# Nanobody variants against a Streptomyces acyl carrier protein

The target is acyl carrier protein from Streptomyces: MSTRDRETRVSEKAIVESVAEIVEEVTGIPAGQVTPEKHLIEDLDIDSLALIEVAVAVGEKFKVELSDDELKELHTVGDVVERVRKATITA

The starting nanobody binder, numbered sequentially along its chain: QLQLVESGGGLVQAGGSMRLSCAASGSSGISTFGWHRQAPGKQRELVAAIYKTESMYDDSVKGRFTISRDNTKNTVYLQMNSLKVEDTAVYYCARHEGEDGKNVMYWGQGTQVTVSS

Predicted starting complex, target first:
Amino acid sequence: MSTRDRETRVSEKAIVESVAEIVEEVTGIPAGQVTPEKHLIEDLDIDSLALIEVAVAVGEKFKVELSDDELKELHTVGDVVERVRKATITA
Amino acid sequence: QLQLVESGGGLVQAGGSMRLSCAASGSSGISTFGWHRQAPGKQRELVAAIYKTESMYDDSVKGRFTISRDNTKNTVYLQMNSLKVEDTAVYYCARHEGEDGKNVMYWGQGTQVTVSS
């Protein structure tokens, strides 16, 4: 395992924590319940307006633009985290 | 308690324009506002949404509808241009509000938009 892999894992944990805090701020769902395997709609009951609000807040914090089409492909918290991780590595 | 009041609906000729307003009261947080519509026999669908300065639109209205907000008046607008008969629906203003232990979507009573050919 390379040093890059360790750094990616640490950055991923920080991203997960930040996304969970944003979800809590938007929805009131406790951040501790917002984990990567949770489905946004089925598990967290995030409606369409809440999802947009989360996506915008994530985009502002991490300087990532999420399009309408990308929002439709996000099913879990982990999907959001991965989208952010890919964008921050490329930048 | 959050209250949403829509105004601006009515009858308009195809190709015309109309501006809807949604005044919100009773909230102190930053929230997403949305306009939804429900045509006869159809499910309610999201038309446009705005959070802070970012807006998103259903493909069927892109380029014709513009959502905006005035934070000093806590009011959201939907400017509808180049209206089509297919845009005929009841338009609802909606706002999401999250608090500790609560995730609540608030709806206005709706305003009828009728586009005649």
């Amino acid at each position: 395992m390379s040093t890059r892999d360790r750094e990616t894992r640490v950055s991923e944990k920080a991203i997960v924590e930040s996304v969970a805090e944003i979800v809590e701020e938007v929805t009131g769902i406790p951040a501790g319940q917002v984990t990567p395997e949770k489905h946004l709609i089925e598990d967290l009951d995030i409606d369409s307006l809440a999802l947009i609000e989360v996506a915008v807040a994530v985009g502002e914090k991490f300087k990532v633009e999420l399009s309408d089409d990308e929002l439709k492909e996000l099913h879990t918290v982990g999907d959001v985290v991965e989208r952010v991780r890919k964008a921050t590595i490329t930048a | 308690q959050l209250q949403l009041v829509e105004s601006g609906g009515g009858l308009v000729q195809a190709g015309g324009s109309m501006r809807l307003s949604c005044a919100a009261s009773g909230s102190s947080g930053i929230s997403t506002f949305g306009w939804h519509r429900q045509a006869p026999g159809k499910q309610r669908e999201l038309v446009a949404a705005i959070y802070k300065t970012e807006s998103m639109y259903d493909d069927s209205v892109k380029g014709r509808f513009t959502i905006s907000r005035d934070n000093t008046k806590n009011t959201v607008y939907l400017q509808m241009n180049s209206l089509k008969v297919e845009d005929t629906a009841v338009y609802y203003c909606a706002r999401h509000e999250g608090e500790d232990g609560k995730n609540v979507m608030y709806w206005g009573q709706g305003t009828q938009v009728t586009v005649s050919s």

Every structure and outcome here comes from computational prediction, not from measurement.

## CDR3 and the target surface around Thr27

Problem: The starting binder has no reliable pose from which to read contacts. Glycine 98 to lysine with asparagine 103 to serine: keep or toss, for predicted binding?

Solution: Keep; predicted binding improves, making this variant the baseline. Lys98 lies against target Glu25 and hydrogen-bonds to the backbone of Glu24 and Glu25. Ser103 pairs backbones with target Thr27 and hydrogen-bonds to Asp47. Either substitution may help anchor CDR3.

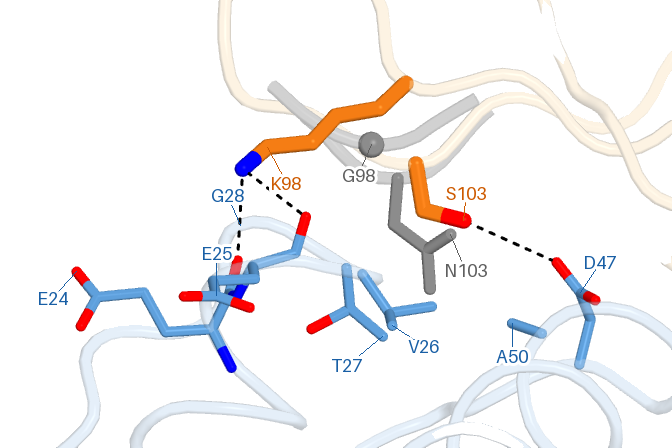
Glycine 98 to lysine and asparagine 103 to serine near target Glu24, Glu25, Thr27 and Asp47, with old side chains gray, new ones orange and target residues blue. In every panel, a dashed line is a polar contact in that particular model; the discussion ignores those that don't recur across predictions.

## CDR1, CDR2 and the target's Leu49 helix

Problem: Binder Gly34 grazes target Leu49, and Tyr51 rests on target Glu53 and Val56. Is my colleague right that glycine 34 to leucine with tyrosine 51 to leucine weakens predicted binding?

Solution: Yes, greatly, so the baseline stays. No reliable pose emerges to explain why, although leucine may need room that glycine does not.

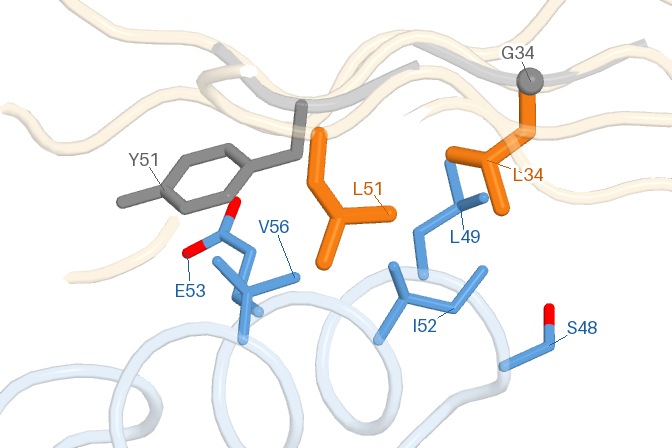
Glycine 34 to leucine and tyrosine 51 to leucine, overlaid on the earlier pose near target Leu49, Glu53 and Val56.

Problem: Binder Thr32 touches target Leu49 and hydrogen-bonds to Glu53, while Met105 lies against target Asp47 and Leu49. How does threonine 32 to proline with methionine 105 to glutamate compare with the baseline?

Solution: Predicted affinity is about the same, and the baseline stays. Pro32 keeps the packing but cannot donate hydrogen bonds, and Glu105 brings a like charge near target Asp47. New contacts elsewhere, with target Ser48 and Lys72, may offset these costs.

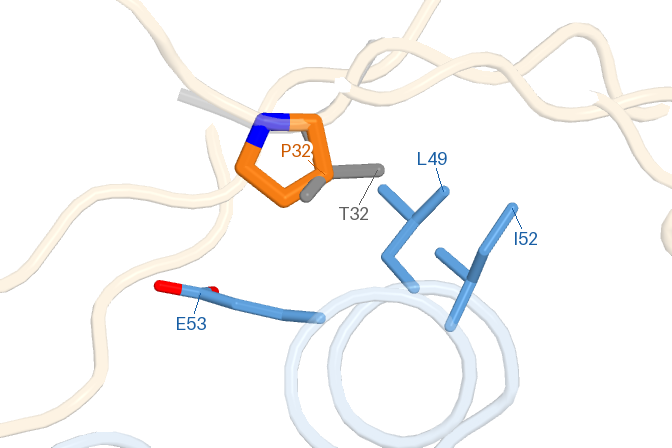
Threonine 32 to proline beside target Leu49, Ile52 and Glu53.

Problem: Binder Thr32 still bonds to target Glu53, and Phe33 only brushes target Leu49. Threonine 32 to proline with phenylalanine 33 to methionine: keep or toss?

Solution: Keep both; predicted binding improves greatly. Pro32 packs as in the previous variant, the contacts with target Ser48 and Lys72 reappear, and Met33 hardly reaches the target. Met33 may help the loop settle, or Glu105 may previously have masked a benefit of proline; the contacts do not decide.

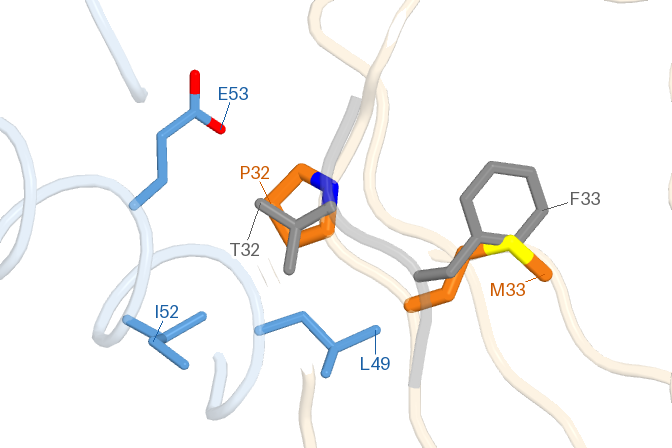
Threonine 32 to proline and phenylalanine 33 to methionine near target Leu49 and Glu53.

Problem: Binder Glu54 contacts only target Val56. Is it true that glutamate 54 to phenylalanine is predicted to bind more poorly than the baseline?

Solution: No, it is predicted to bind more strongly and is carried forward. Phe54 spreads across target Ile52, Val56, Ser67, Asp68 and Leu71. An aromatic ring probably suits this largely nonpolar patch better than a carboxylate, which is costly to bury.

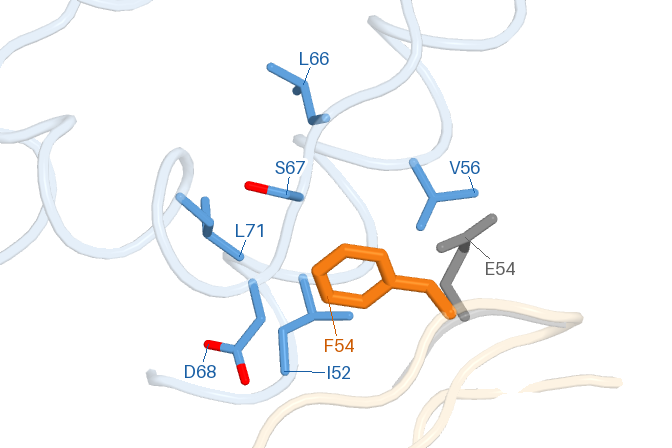
Glutamate 54 to phenylalanine among target Ile52, Val56, Asp68 and Leu71.

## CDR3 and CDR1 around target Leu49

Problem: Binder His96 touches target Val26, Leu49 and Ala50 and hydrogen-bonds to Glu53, while Lys98 bonds to the target backbone. How does histidine 96 to arginine with lysine 98 to phenylalanine compare?

Solution: Its predicted affinity falls far short, and it is dropped. Arg96 forms a salt bridge with target Glu53, and Phe98 lies along target Val26 to Gly28. However, Lys98's hydrogen bonds vanish, as does the one from binder His36 to target Ser48. These losses may outweigh the new contacts.

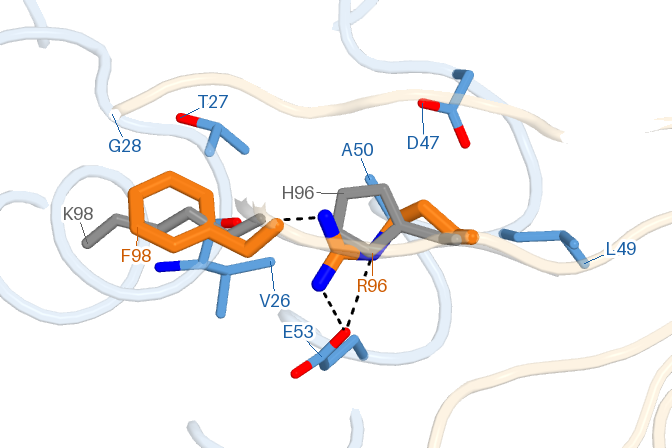
Histidine 96 to arginine and lysine 98 to phenylalanine near target Val26, Thr27 and Glu53.

Problem: Binder Pro32 sits against target Leu49 and Glu53, and Ser55 skims target Asp68. Proline 32 to methionine with serine 55 to alanine: keep or toss?

Solution: Toss; predicted binding worsens sharply. Met32 additionally reaches target Ile52, while Ala55 makes no lasting contact. Binder Phe54, His96 and Lys98 each lose some contact, suggesting that the longer methionine may disturb how the loops sit.

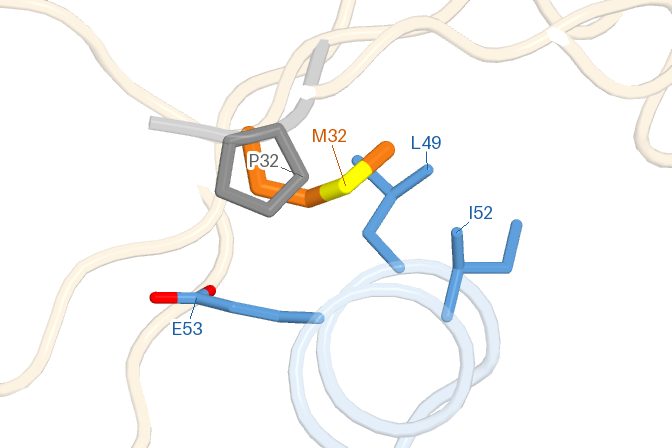
Proline 32 to methionine beside target Leu49, Ile52 and Glu53.

Problem: Binder Gly34 and Ala94 both lie just within reach of target Leu49. Does glycine 34 to glutamate with alanine 94 to glycine lower predicted affinity, as my colleague thinks?

Solution: Yes, by a wide margin, and neither is kept. Without a dependable pose the cause is uncertain, but both variants that enlarge Gly34 fare badly, hinting at limited space there.

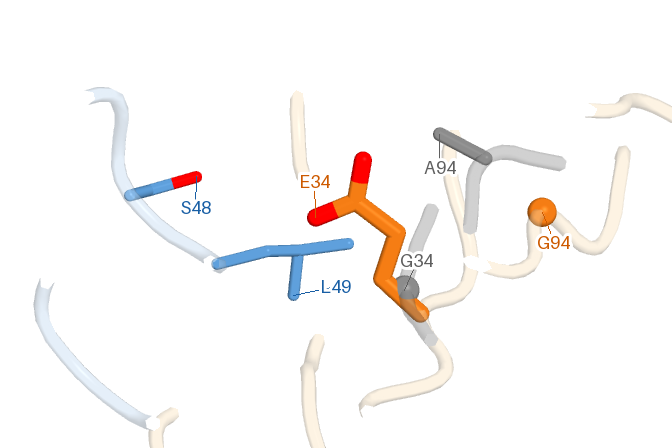
Glycine 34 to glutamate and alanine 94 to glycine near target Ser48 and Leu49.

Problem: Binder His96 bonds to target Glu53, and Met105 covers target Asp47 and Leu49. How does histidine 96 to tyrosine with methionine 105 to lysine compare with the baseline?

Solution: It falls far behind in predicted binding and is discarded. Its pose is too uncertain to give contacts. A larger ring at 96, or a charge beside the target's nonpolar Leu49, could be responsible.

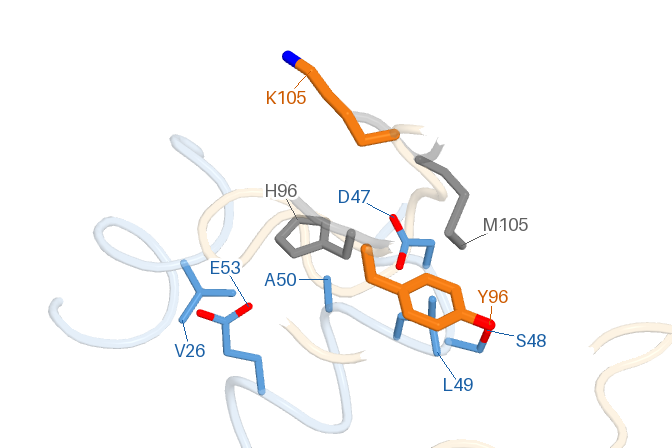
Histidine 96 to tyrosine and methionine 105 to lysine, overlaid on the earlier pose near target Asp47, Leu49 and Glu53.

## CDR2, neighboring loops and the target helices

Problem: Binder Tyr51 leans on target Glu53 and Val56. Tyrosine 51 to methionine: keep or toss?

Solution: Toss; predicted binding worsens. Met51 touches the same residues, so the contacts alone do not explain the loss. A broad, rigid ring may cover this helix better than a flexible chain.

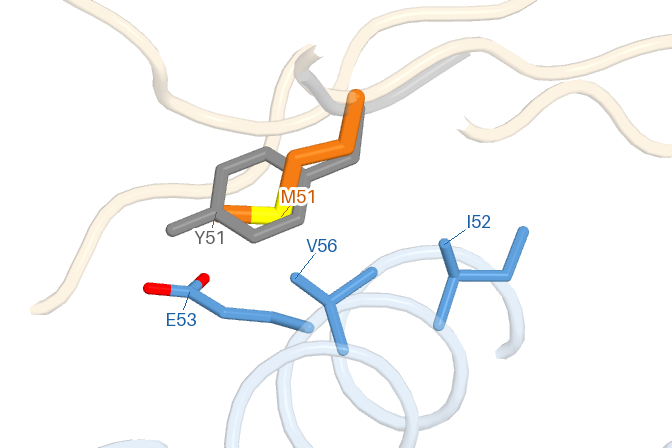
Tyrosine 51 to methionine beside target Ile52, Glu53 and Val56.

Problem: Binder Lys52 forms a salt bridge with target Glu60, and binder Met56 contacts target Ile52, Asp68, Leu71 and Lys72. Is it true that lysine 52 to asparagine with methionine 56 to arginine weakens predicted binding?

Solution: Yes, and the baseline stays. Asn52 scarcely reaches target Glu60. Arg56 pairs with target Asp68 but leaves Lys72, and binder Lys62 loses its own bridge to that aspartate. The arginine may merely replace an existing charge pair while the one at position 52 is lost.

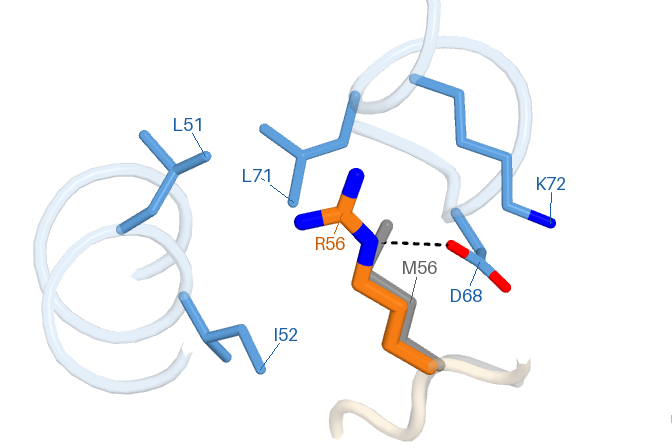
Methionine 56 to arginine among target Ile52, Asp68, Leu71 and Lys72.

Problem: Binder Pro32 meets target Leu49 and Glu53, and Met56 rests on the patch around target Ile52 and Leu71. How does proline 32 to alanine with methionine 56 to phenylalanine compare?

Solution: It outperforms the baseline in predicted affinity and replaces it. Ala32 restores a backbone hydrogen bond to target Glu53, and Phe56 keeps methionine's partners, perhaps filling the patch more fully. This variant does not separate their contributions.

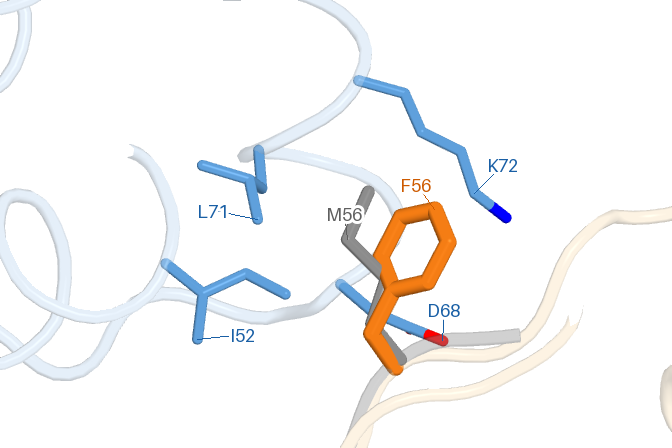
Methionine 56 to phenylalanine among target Ile52, Asp68, Leu71 and Lys72.

Problem: Binder Ser31 grazes target Glu53, and Phe56 covers target Ile52, Asp68, Leu71 and Lys72. Serine 31 to histidine with phenylalanine 56 to asparagine: keep or toss?

Solution: Toss; modelled binding weakens. His31 remains peripheral, while Asn56 hydrogen-bonds to target Asp68 but loses Lys72. The polar bond probably cannot repay the loss of the ring's nonpolar surface.

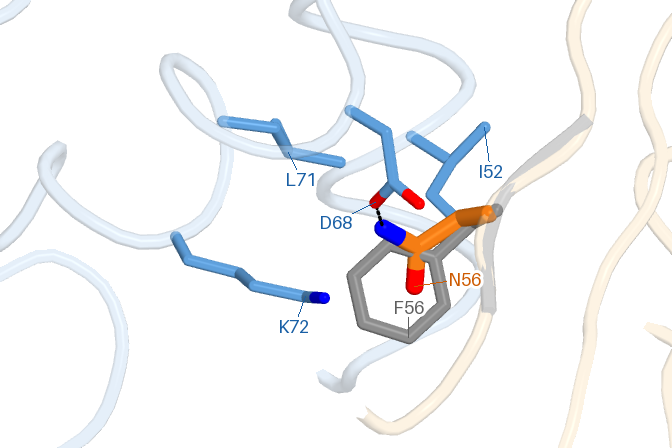
Phenylalanine 56 to asparagine among target Ile52, Asp68, Leu71 and Lys72.

Problem: Binder Ala32 bonds through its backbone to target Glu53, and Lys102 brushes target Thr27. Is my colleague right that alanine 32 to proline with lysine 102 to glutamate lowers predicted affinity?

Solution: No, predicted binding is comparable, and the baseline stays. Pro32 gives up the hydrogen bond, and Glu102 remains at the margin. That bond therefore seems dispensable, which points tentatively to Phe56 as the source of the earlier gain.

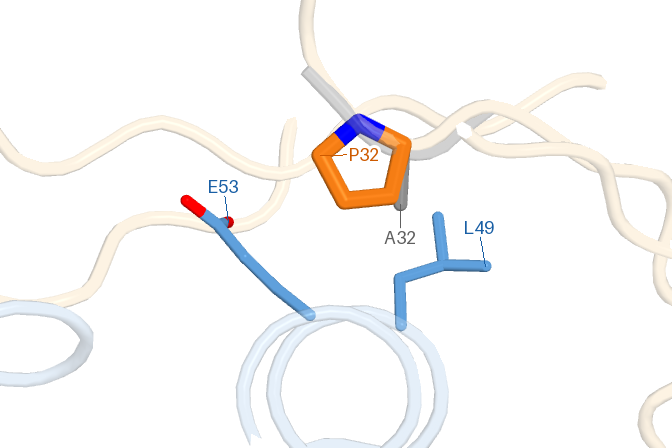
Alanine 32 to proline beside target Leu49 and Glu53.

Problem: Binder Phe54 spans target Ile52, Val56, Ser67, Asp68 and Leu71, while Gly101 skims target Thr27 and Gly28. How does phenylalanine 54 to valine with glycine 101 to asparagine compare?

Solution: It falls short in predicted affinity and is set aside. Val54 reaches only target Val56, Asn101 makes glancing contacts, and binder Phe56 and Tyr57 lose hold of target Lys72. Position 54 seems to need reach as well as nonpolar character.

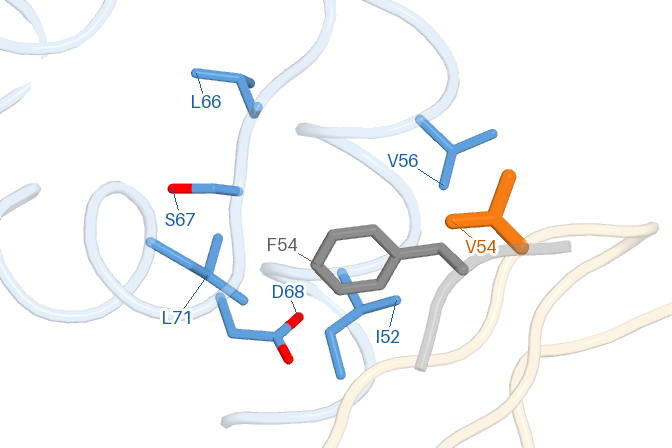
Phenylalanine 54 to valine among target Ile52, Val56, Asp68 and Leu71.

Problem: Binder Ser55 makes only faint contact with target Asp68. Serine 55 to histidine: keep or toss?

Solution: Either. Predicted binding is essentially unaffected, and serine stays. His55 is just as loosely engaged, so this position probably contributes little directly, despite lying between two well-packed rings.

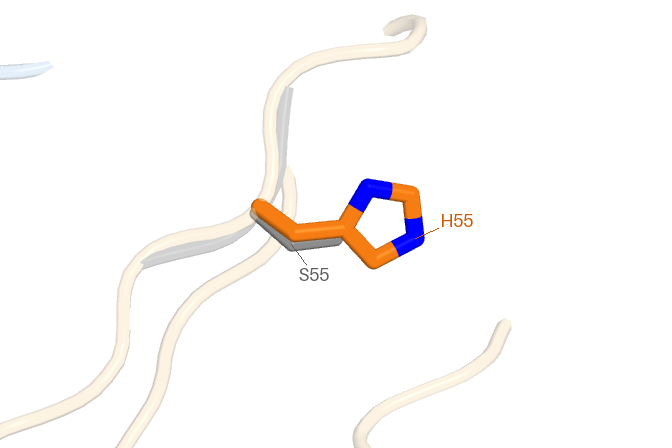
Serine 55 to histidine, with no target residue near enough to be drawn.

## CDR3 and the target loops

Problem: Binder Lys98 bonds to the backbone of target Glu25, and Met105 rests on target Asp47 and Leu49. Is it true that lysine 98 to leucine with methionine 105 to glutamine weakens predicted binding?

Solution: No, it is comparable, and the baseline stays. Leu98 touches target Thr27, while Gln105 keeps methionine's contacts and hydrogen-bonds to target Ser48 and the Leu49 backbone. These gains may balance the loss of Lys98's bond and of the one between binder Ser103 and target Asp47.

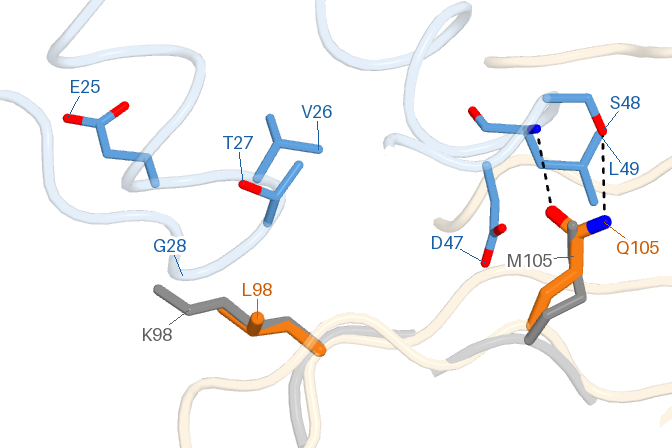
Lysine 98 to leucine and methionine 105 to glutamine near target Glu25, Thr27, Ser48 and Leu49.

## The interface as a whole

The best design carries Ala32, Met33, Phe54, Phe56, Lys98 and Ser103. It has a confidently modelled interface and ranks far above the start in predicted binding.

Its sequence: QLQLVESGGGLVQAGGSMRLSCAASGSSGISAMGWHRQAPGKQRELVAAIYKTFSFYDDSVKGRFTISRDNTKNTVYLQMNSLKVEDTAVYYCARHEKEDGKSVMYWGQGTQVTVSS

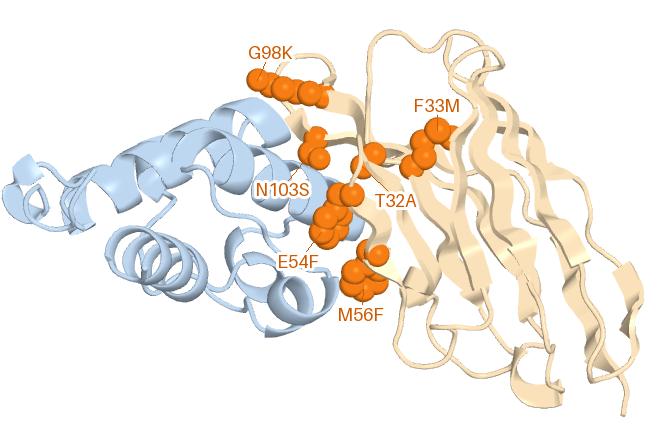
The final complex, with the target pale blue, the binder pale orange and side chains that differ from the start as orange spheres.

The predictions favor an aromatic CDR2, with binder Tyr51 against target Glu53 and Val56, and binder Phe54 and Phe56 over the patch around target Ile52 and Leu71. Single substitutions support the rings at 51 and 54, while the evidence at 56 comes from paired changes. Salt bridges border this patch, joining binder Lys52 to target Glu60, binder Lys62 to target Asp68 and Asp69, and binder Asp59 to target Lys72.

In CDR3, the favored arrangement has His96 bonding to target Glu53, Lys98 and Ser103 holding the target backbone at Glu25 and Thr27, and Met105 against target Leu49. Positions 98 and 105 allow some alternatives. In CDR1, the predictions favor compact alanine or proline at 32 and glycine at 34.

They disfavor small or polar replacements for the rings at binder positions 54 and 56. The largest predicted losses accompany enlarging Gly34, lengthening residue 32 or replacing His96 with something bulkier, although each of these comes with a second substitution that may share the blame.